# A minibinder against an Arcobacteraceae methyltransferase

The target is a methylated-DNA--[protein]-cysteine S-methyltransferase from Arcobacteraceae.

Target sequence: MREYKAKTTDIITTTSFHTPLGELFAAASKKGIVMLSFLEKYTLQSKVDILKKTLDCEIIPVNSNEIFEVLKTQLEEYFNNKREAFDIPMQMVGTSFQIEVWKELLKIPYNQTMSYKQIATNIGNENASRAVAKAISQNIIPILIPCHRVISSTGDISGYNQGIQRKEFLLKLEQNDR

Starting binder: SDDEDLTDEELNAVKRIIALALILAKNMDPEDRKKVKEFVKKELKKMFKKSGLMIDILVDVYFN

Co-folded model of the target and the binder:
């Protein structure tokens, strides 16, 4: 569950910019990056609707600001194989279970993968692989929270809320096959 | 770039125009706000001569 702030009128700044995977939409609060999504009609709208409802906020487009300049720089370095880990504040917005799962994803190193079952085991609930997979699919800050690094125990790429082709690209990018 | 992608400069202009349109539409009822949304889409597509998928997505996310 998000940390509820019923009395705050949170202003969420947003921007969009080009990446090798397409146009990326980013949202930030005072606490950090709260959302990333590629410009896909239904995926973006769904994530924005959830964000606005959960934070009870308004979104405002900006061309840039301090945190978005950091984000653009680090993503440029990442896509050019010059950065393996991100150093940018994030605000995770989700249920307690979602946040627990996403924190485990952050521990997966660059160019490494884990299975859904391994993630479930690491959070102390080895029988929760389906619930873990759902929480992973609901990641609203992809790339920074590396849900693309989770694959099946047989090595199959099972899906990605930003499109399976982007997941394949990110996995190949981290192998330096690009 | 091609017709479907906005340059960084064009994207910055789109974002500024959307921001201004939101200010102007702040107190409109839903029907008038919807008319502003569709007008902004039309004029941005005309201004940049683009197919407008990105414009549609961005305008919708702020006006919906």
């Amino acid at each position: 569950m998000r940390e509820y702030k019923a009395k705050t009128t949170d202003i969420i700044t947003t921007t969009s910019f080009h990446t090798p995977l397409g146009e990326l939409f980013a949202a930030a609060s005072k606490k950090g990056i709260v959302m990333l999504s590629f410009l896909e009609k239904y995926t973006l709208q769904s994530k924005v609707d959830i964000l606005k409802k959960t934070l009870d906020c308004e979104i405002i487009p900006v061309n840039s600001n301090e945190i978005f300049e950091v984000l653009k720089t680090q993503l440029e370095e990442y896509f050019n194989n010059k950065r393996e880990a991100f150093d940018i504040p994030m605000q995770m917005v989700g249920t307690s279970f979602q946040i627990e799962v996403w924190k485990e994803l952050l521990k997966i190193p660059y160019n490494q993968t884990m299975s859904y079952k391994q993630i479930a085991t690491n959070i102390g609930n080895e029988n929760a692989s389906r619930a873990v997979a759902k929480a992973i699919s609901q990641n609203i800050i992809p790339i920074l929270i590396p849900c693309h690094r989770v694959i099946s125990s047989t090595g199959d790429i099972s899906g990605y809320n930003q499109g399976i082709q982007r997941k394949e690209f990110l996995l190949k990018l981290e192998q330096n096959d690009r | 770039s091609d017709d479907e992608d906005l340059t960084d400069e064009e994207l910055n202009a789109v974002k500024r125009i959307i921001a201004l349109a939101l200010i102007l539409a702040k107190n409109m009822d839903p029907e008038d706000r919807k008319k502003v949304k569709e007008f902004v889409k039309k004029e941005l597509k005309k201004m940049f001569k683009k197919s407008g998928l990105m414009i549609d997505i961005l305008v919708d996310v702020y006006f919906n």

The 64-residue binder meets the target with two helices. On helix 1, L11, N12 and K15 lie against the target's T15, S16 and N63, while I18, A19 and L22 gather around its P61. Helix 3 runs from M54 to Y62 across a largely hydrophobic patch that includes the target's F25, L39, L44, V48 and I59.

The structures and binding effects described here, however plausible, are computed rather than measured. Every mutation is in the binder, and each mutant is built on the running best.

## Position 62 and the F25 patch

N12Q+Y62H is compared with the starting design, and its predicted binding is far worse. Binder Y62 packs on the target's T14, F25, I59 and P61 and hydrogen-bonds to T14, while binder N12 rests on target N63. The mutant has no reliable pose. Histidine may be too small and polar for the tyrosine's site, though the two mutations cannot be separated.

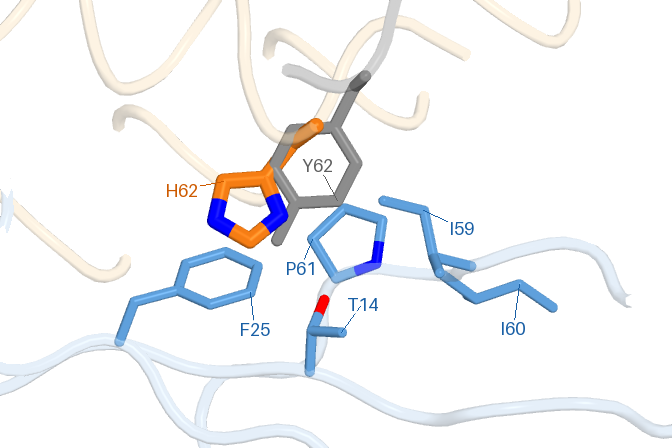
Y62H laid onto the earlier pose near target T14, F25, I59 and P61, with the old side chain gray, the new one orange and target residues blue. Dashes in these pictures mark polar contacts in a single prediction; the text goes by what most predictions agree on, which may be fewer bonds.

With L11M+R16Y+Y62Q, the model has the binder holding the target far less well. Originally, binder L11 packs on target S16 and binder R16 only grazes target N63. No dependable pose emerges. Replacing the ring at 62 with a flexible amide plausibly sacrifices hydrophobic packing.

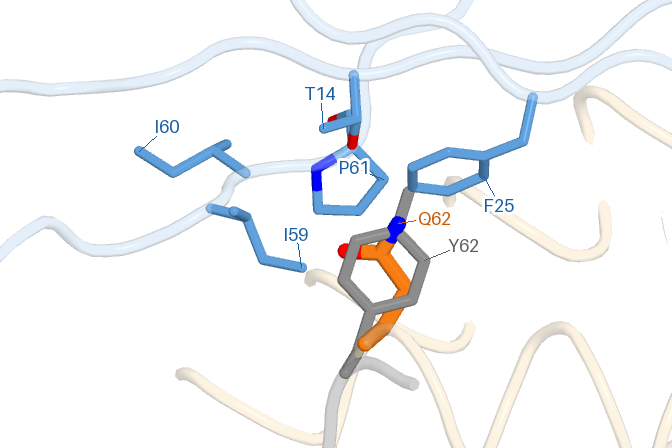
Y62Q laid onto the earlier pose, with target T14, F25, I59, I60 and P61.

For L11Y+V61T+Y62E, the predicted result is a large loss relative to the running best. Binder V61 normally sits against target F25, L44 and V48. This mutant brings a hydroxyl and a neighbouring charge to that greasy surface, both probably costly to bury, and it cannot be placed with confidence.

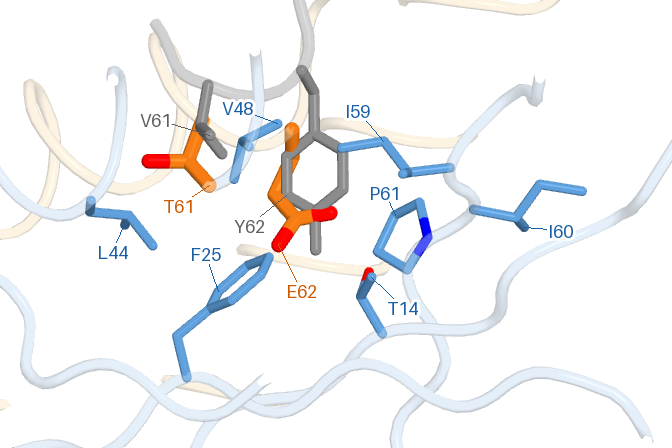
Y62E and V61T laid onto the earlier pose, with target T14, F25, L44, V48, I59 and P61.

I57M+D60E+Y62M is also judged far worse in predicted binding. In the starting design, binder I57 packs on target L39 and K41, and D60 just brushes target Q45. Again the pose is uncertain. Methionine keeps position 62 hydrophobic, so ring shape may matter too, but all four mutants at this position carry other changes.

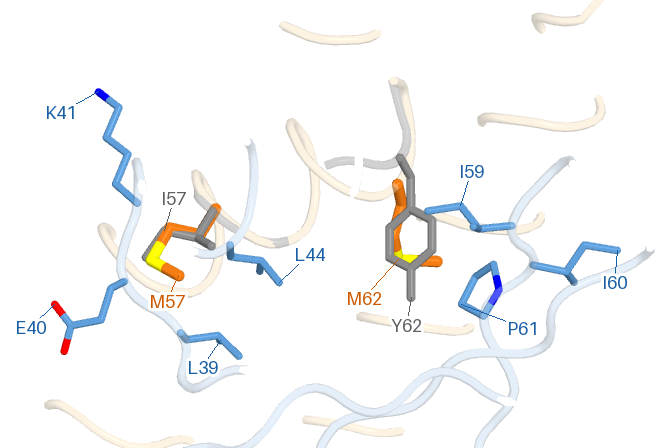
Y62M and I57M laid onto the earlier pose, with target L39, K41, L44, I59 and P61.

## The polar rim around N63 and E23

N12Q+K15N+M54Q is expected to bind the target far better. Binder Q12 still packs on target N63. Binder N15 gives up the lysine's hydrogen bonds to target T15 and the S16 backbone, keeps its contact with P61, and bonds instead to N63 and the V62 backbone. Binder Q54 retains the methionine's packing on target E23 and L39 and adds a hydrogen bond to E23.

Elsewhere, binder D8 gains a hydrogen bond to the target's H18 backbone, binder I57 leaves target L39, and binder D5 comes close to the like-charged target E23. Neutral amides seem to suit this rim, although no single mutation can take the credit. All three are carried forward.

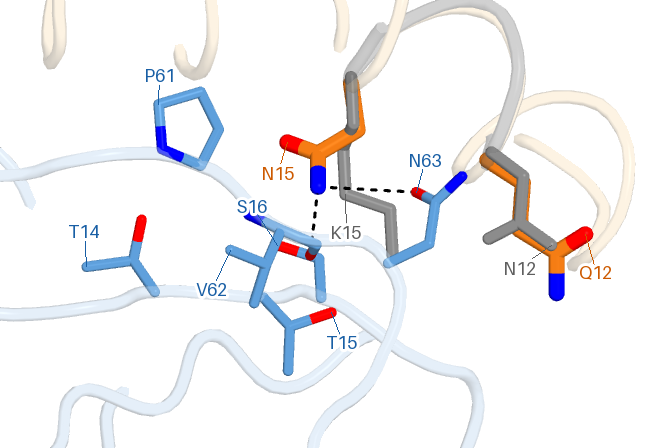
K15N and N12Q beside target T14, T15, S16, P61, V62 and N63.

For D5P+Y62F, the prediction is a gain over the running best. Proline removes the binder's negative charge beside target E23 and makes little contact itself. F62 loses the hydrogen bond to target T14 but packs on the same residues as tyrosine, and binder I18 regains contact with target P61. Less repulsion and a wholly nonpolar ring could both help. The pair is kept.

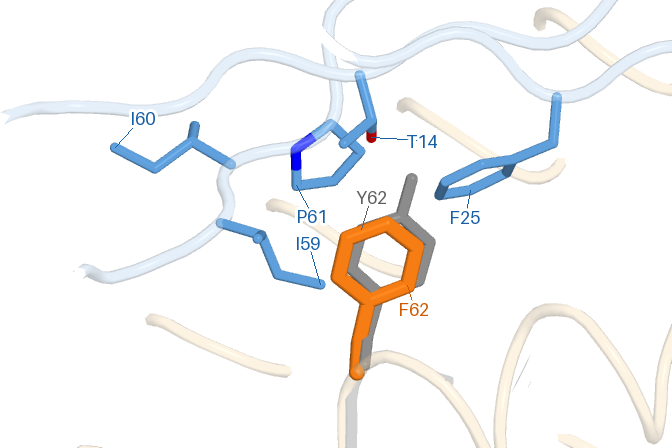
Y62F among target T14, F25, I59, I60 and P61.

## Packing along helices 1 and 3

Set against the running best, L11Y+V61L has far worse predicted binding. Binder Y11 keeps the leucine's contacts with target S16 and F17, reaches L39 and hydrogen-bonds to E23. Binder L61 adds target I59 to the valine's contacts. However, the hydrogen bonds from binder Q54 to target E23 and from the binder's Q12 backbone to target N63 disappear, as does binder I57's packing on target L44. The larger side chains may unsettle an already close fit.

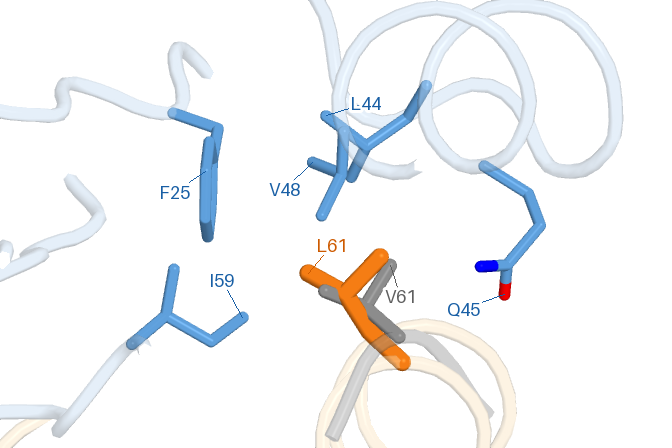
V61L against target F25, L44, Q45, V48 and I59.

Q12D+F62Y binds far less well in the model. Binder D12 still touches target N63 but loses its backbone hydrogen bond there. Y62 recovers the bond to target T14, while binder I18 slips off target P61. The recovered bond evidently does not compensate, and either mutation could be responsible.

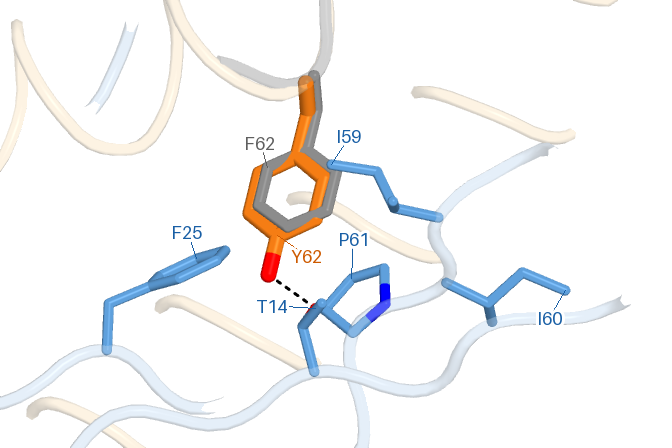
F62Y with target T14, F25, I59, I60 and P61.

The computed result for L11E+I18V is a large loss. Binder L11 and I18 had packed on target S16 and F17 and on P61, respectively. The binder now adopts a different pose, in which E11 forms a salt bridge with target K134 and a hydrogen bond to Q138, and V18 has no lasting contact. Weakening both hydrophobic contacts probably releases helix 1 from its site.

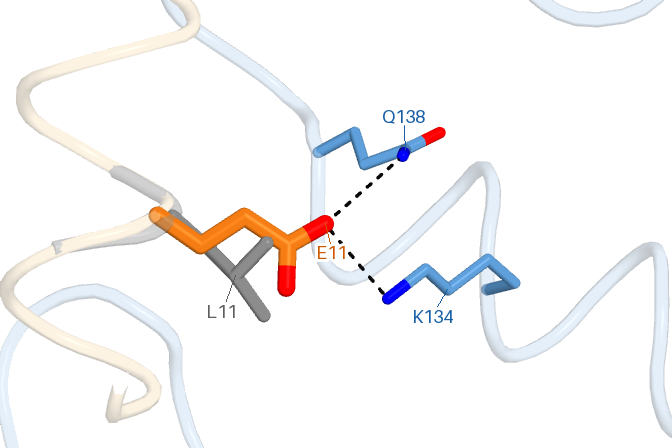
L11E near target K134 and Q138, with the old binder laid onto the new pose.

A19Y+I57Y+L58I is judged a far worse binder in the prediction. In the running best, binder A19 touches target P61, I57 lies on target E40, K41 and L44, and L58 packs on target F25 and L39. No trustworthy pose remains. Two bulky rings and a branch close to the backbone may not fit these spaces.

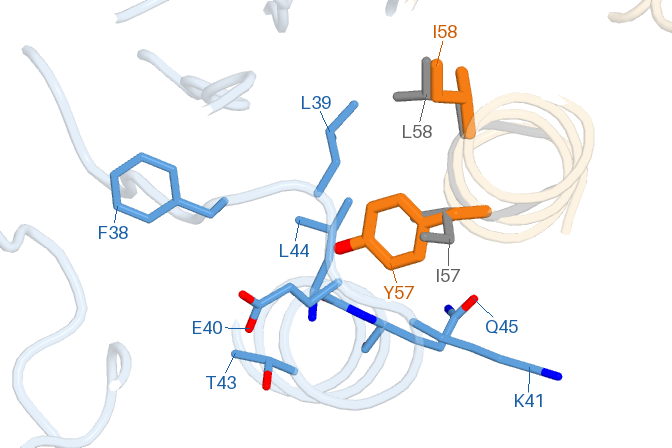
I57Y and L58I laid onto the earlier pose, with target F38, L39, E40, K41, L44 and Q45.

## The periphery and centre of the interface

L24K is predicted to bind the target better. Neither leucine nor lysine at this helix 1 position makes steady contact with the target, so the contacts do not explain the gain. Lysine may simply suit the binder's own surface. It joins the running best.

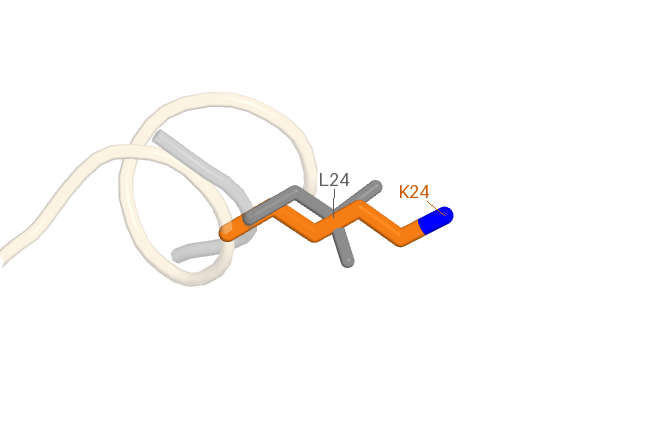
L24K, with no target residue close enough to be drawn.

For F62Y alone, the prediction is a large loss relative to the running best. Tyrosine keeps the packing on target F25, I59 and P61 and adds both packing and a hydrogen bond to T14. Binder I57 also picks up target L39. These extra contacts do not account for the loss, but the only chemical change is a hydroxyl, which perhaps costs more to bury than its bond returns.

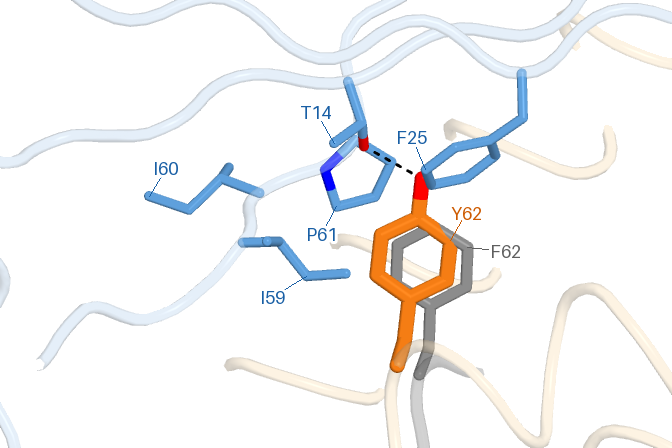
F62Y beside target T14, F25, I59, I60 and P61.

D8S+Q54N+I57K comes out far worse in predicted binding. Binder D8 had bonded to the target's H18 backbone, Q54 to target E23, and I57 had packed on target E40 and K41. None of the replacements holds a steady contact, the shorter S8 and N54 perhaps for lack of reach. The pose shifts, giving binder R33 a salt bridge with target E58 but pulling binder L11 and N15 from their usual partners.

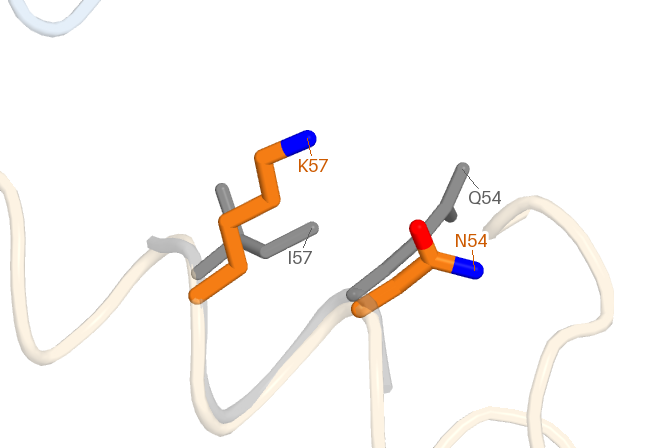
I57K and Q54N, with the old binder laid onto the new pose and no target residue close enough to be drawn.

N15A is expected to bind far less well. Alanine cannot make the asparagine's hydrogen bond to the target's V62 backbone, and it leaves target P61 for M1. In the shifted pose, binder D8 moves from target H18 to N63, and binder L11 from target S16 and F17 to P61. This single mutation suggests that N15 holds helix 1 in register.

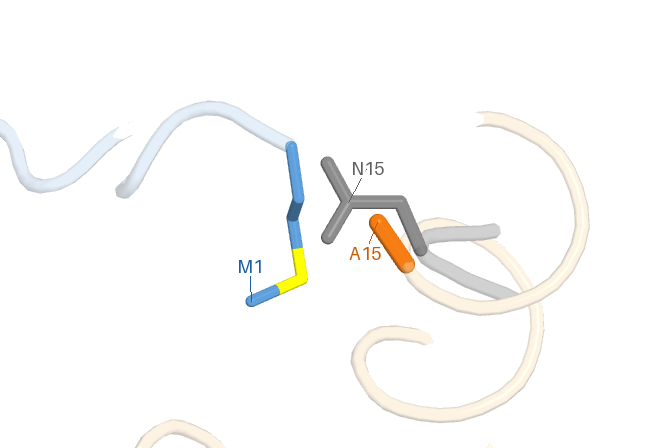
N15A near target M1, with the old binder laid onto the new pose.

L6V+D8Y+I57V gives a large predicted loss. Binder position 6 remains only marginally in contact. Y8 trades the hydrogen bond to the target's H18 backbone for packing on target F17 and K72, and V57 touches target K41 and L44 instead of E40 and K41. The lost bond is a plausible cause, though it is not isolated.

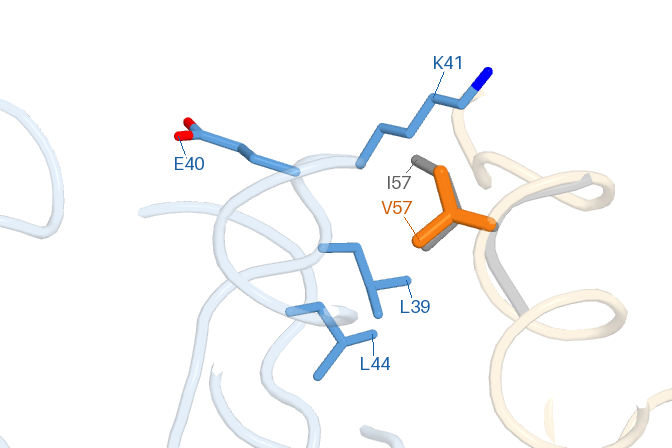
I57V beside target L39, E40, K41 and L44.

## The final interface

The best design overall carries D5P+N12Q+K15N+L24K+M54Q+Y62F. It has a confidently modelled interface and is predicted to bind far better than the starting design.

Final binder: SDDEPLTDEELQAVNRIIALALIKAKNMDPEDRKKVKEFVKKELKKMFKKSGLQIDILVDVFFN

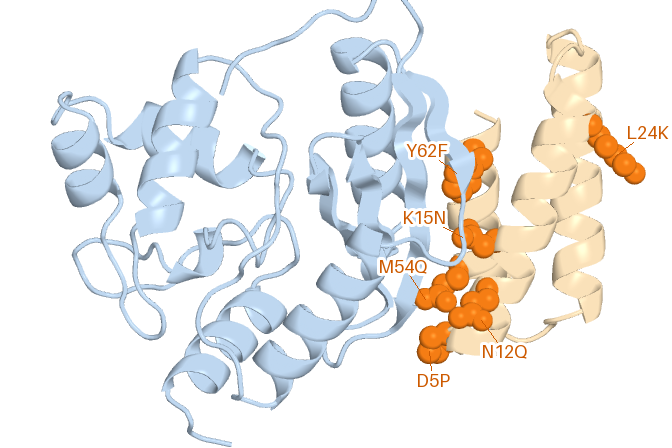
The final complex, with the target pale blue, the binder pale orange and the side chains that differ from the start as orange spheres.

The predictions favor a close-fitting hydrophobic centre. Binder F62 covers target F25, I59 and P61, flanked by V61, L58 and I57 on helix 3. On helix 1, I18, A19 and L22 surround target P61, and L11 rests on target S16 and F17.

At the rim, they favor well-placed hydrogen bonds: binder N15 to the target's V62 backbone, Q54 to target E23, D8 to the target's H18 backbone, and the Q12 backbone to target N63. Away from the interface, lysine is preferred to leucine at binder position 24.

The clearest things to avoid are tyrosine at binder position 62 and alanine at 15, each tested alone. Combined mutants also argue, less firmly, against polar or oversized side chains in the centre and a negative charge beside target E23. Extra contacts do not by themselves improve predicted binding.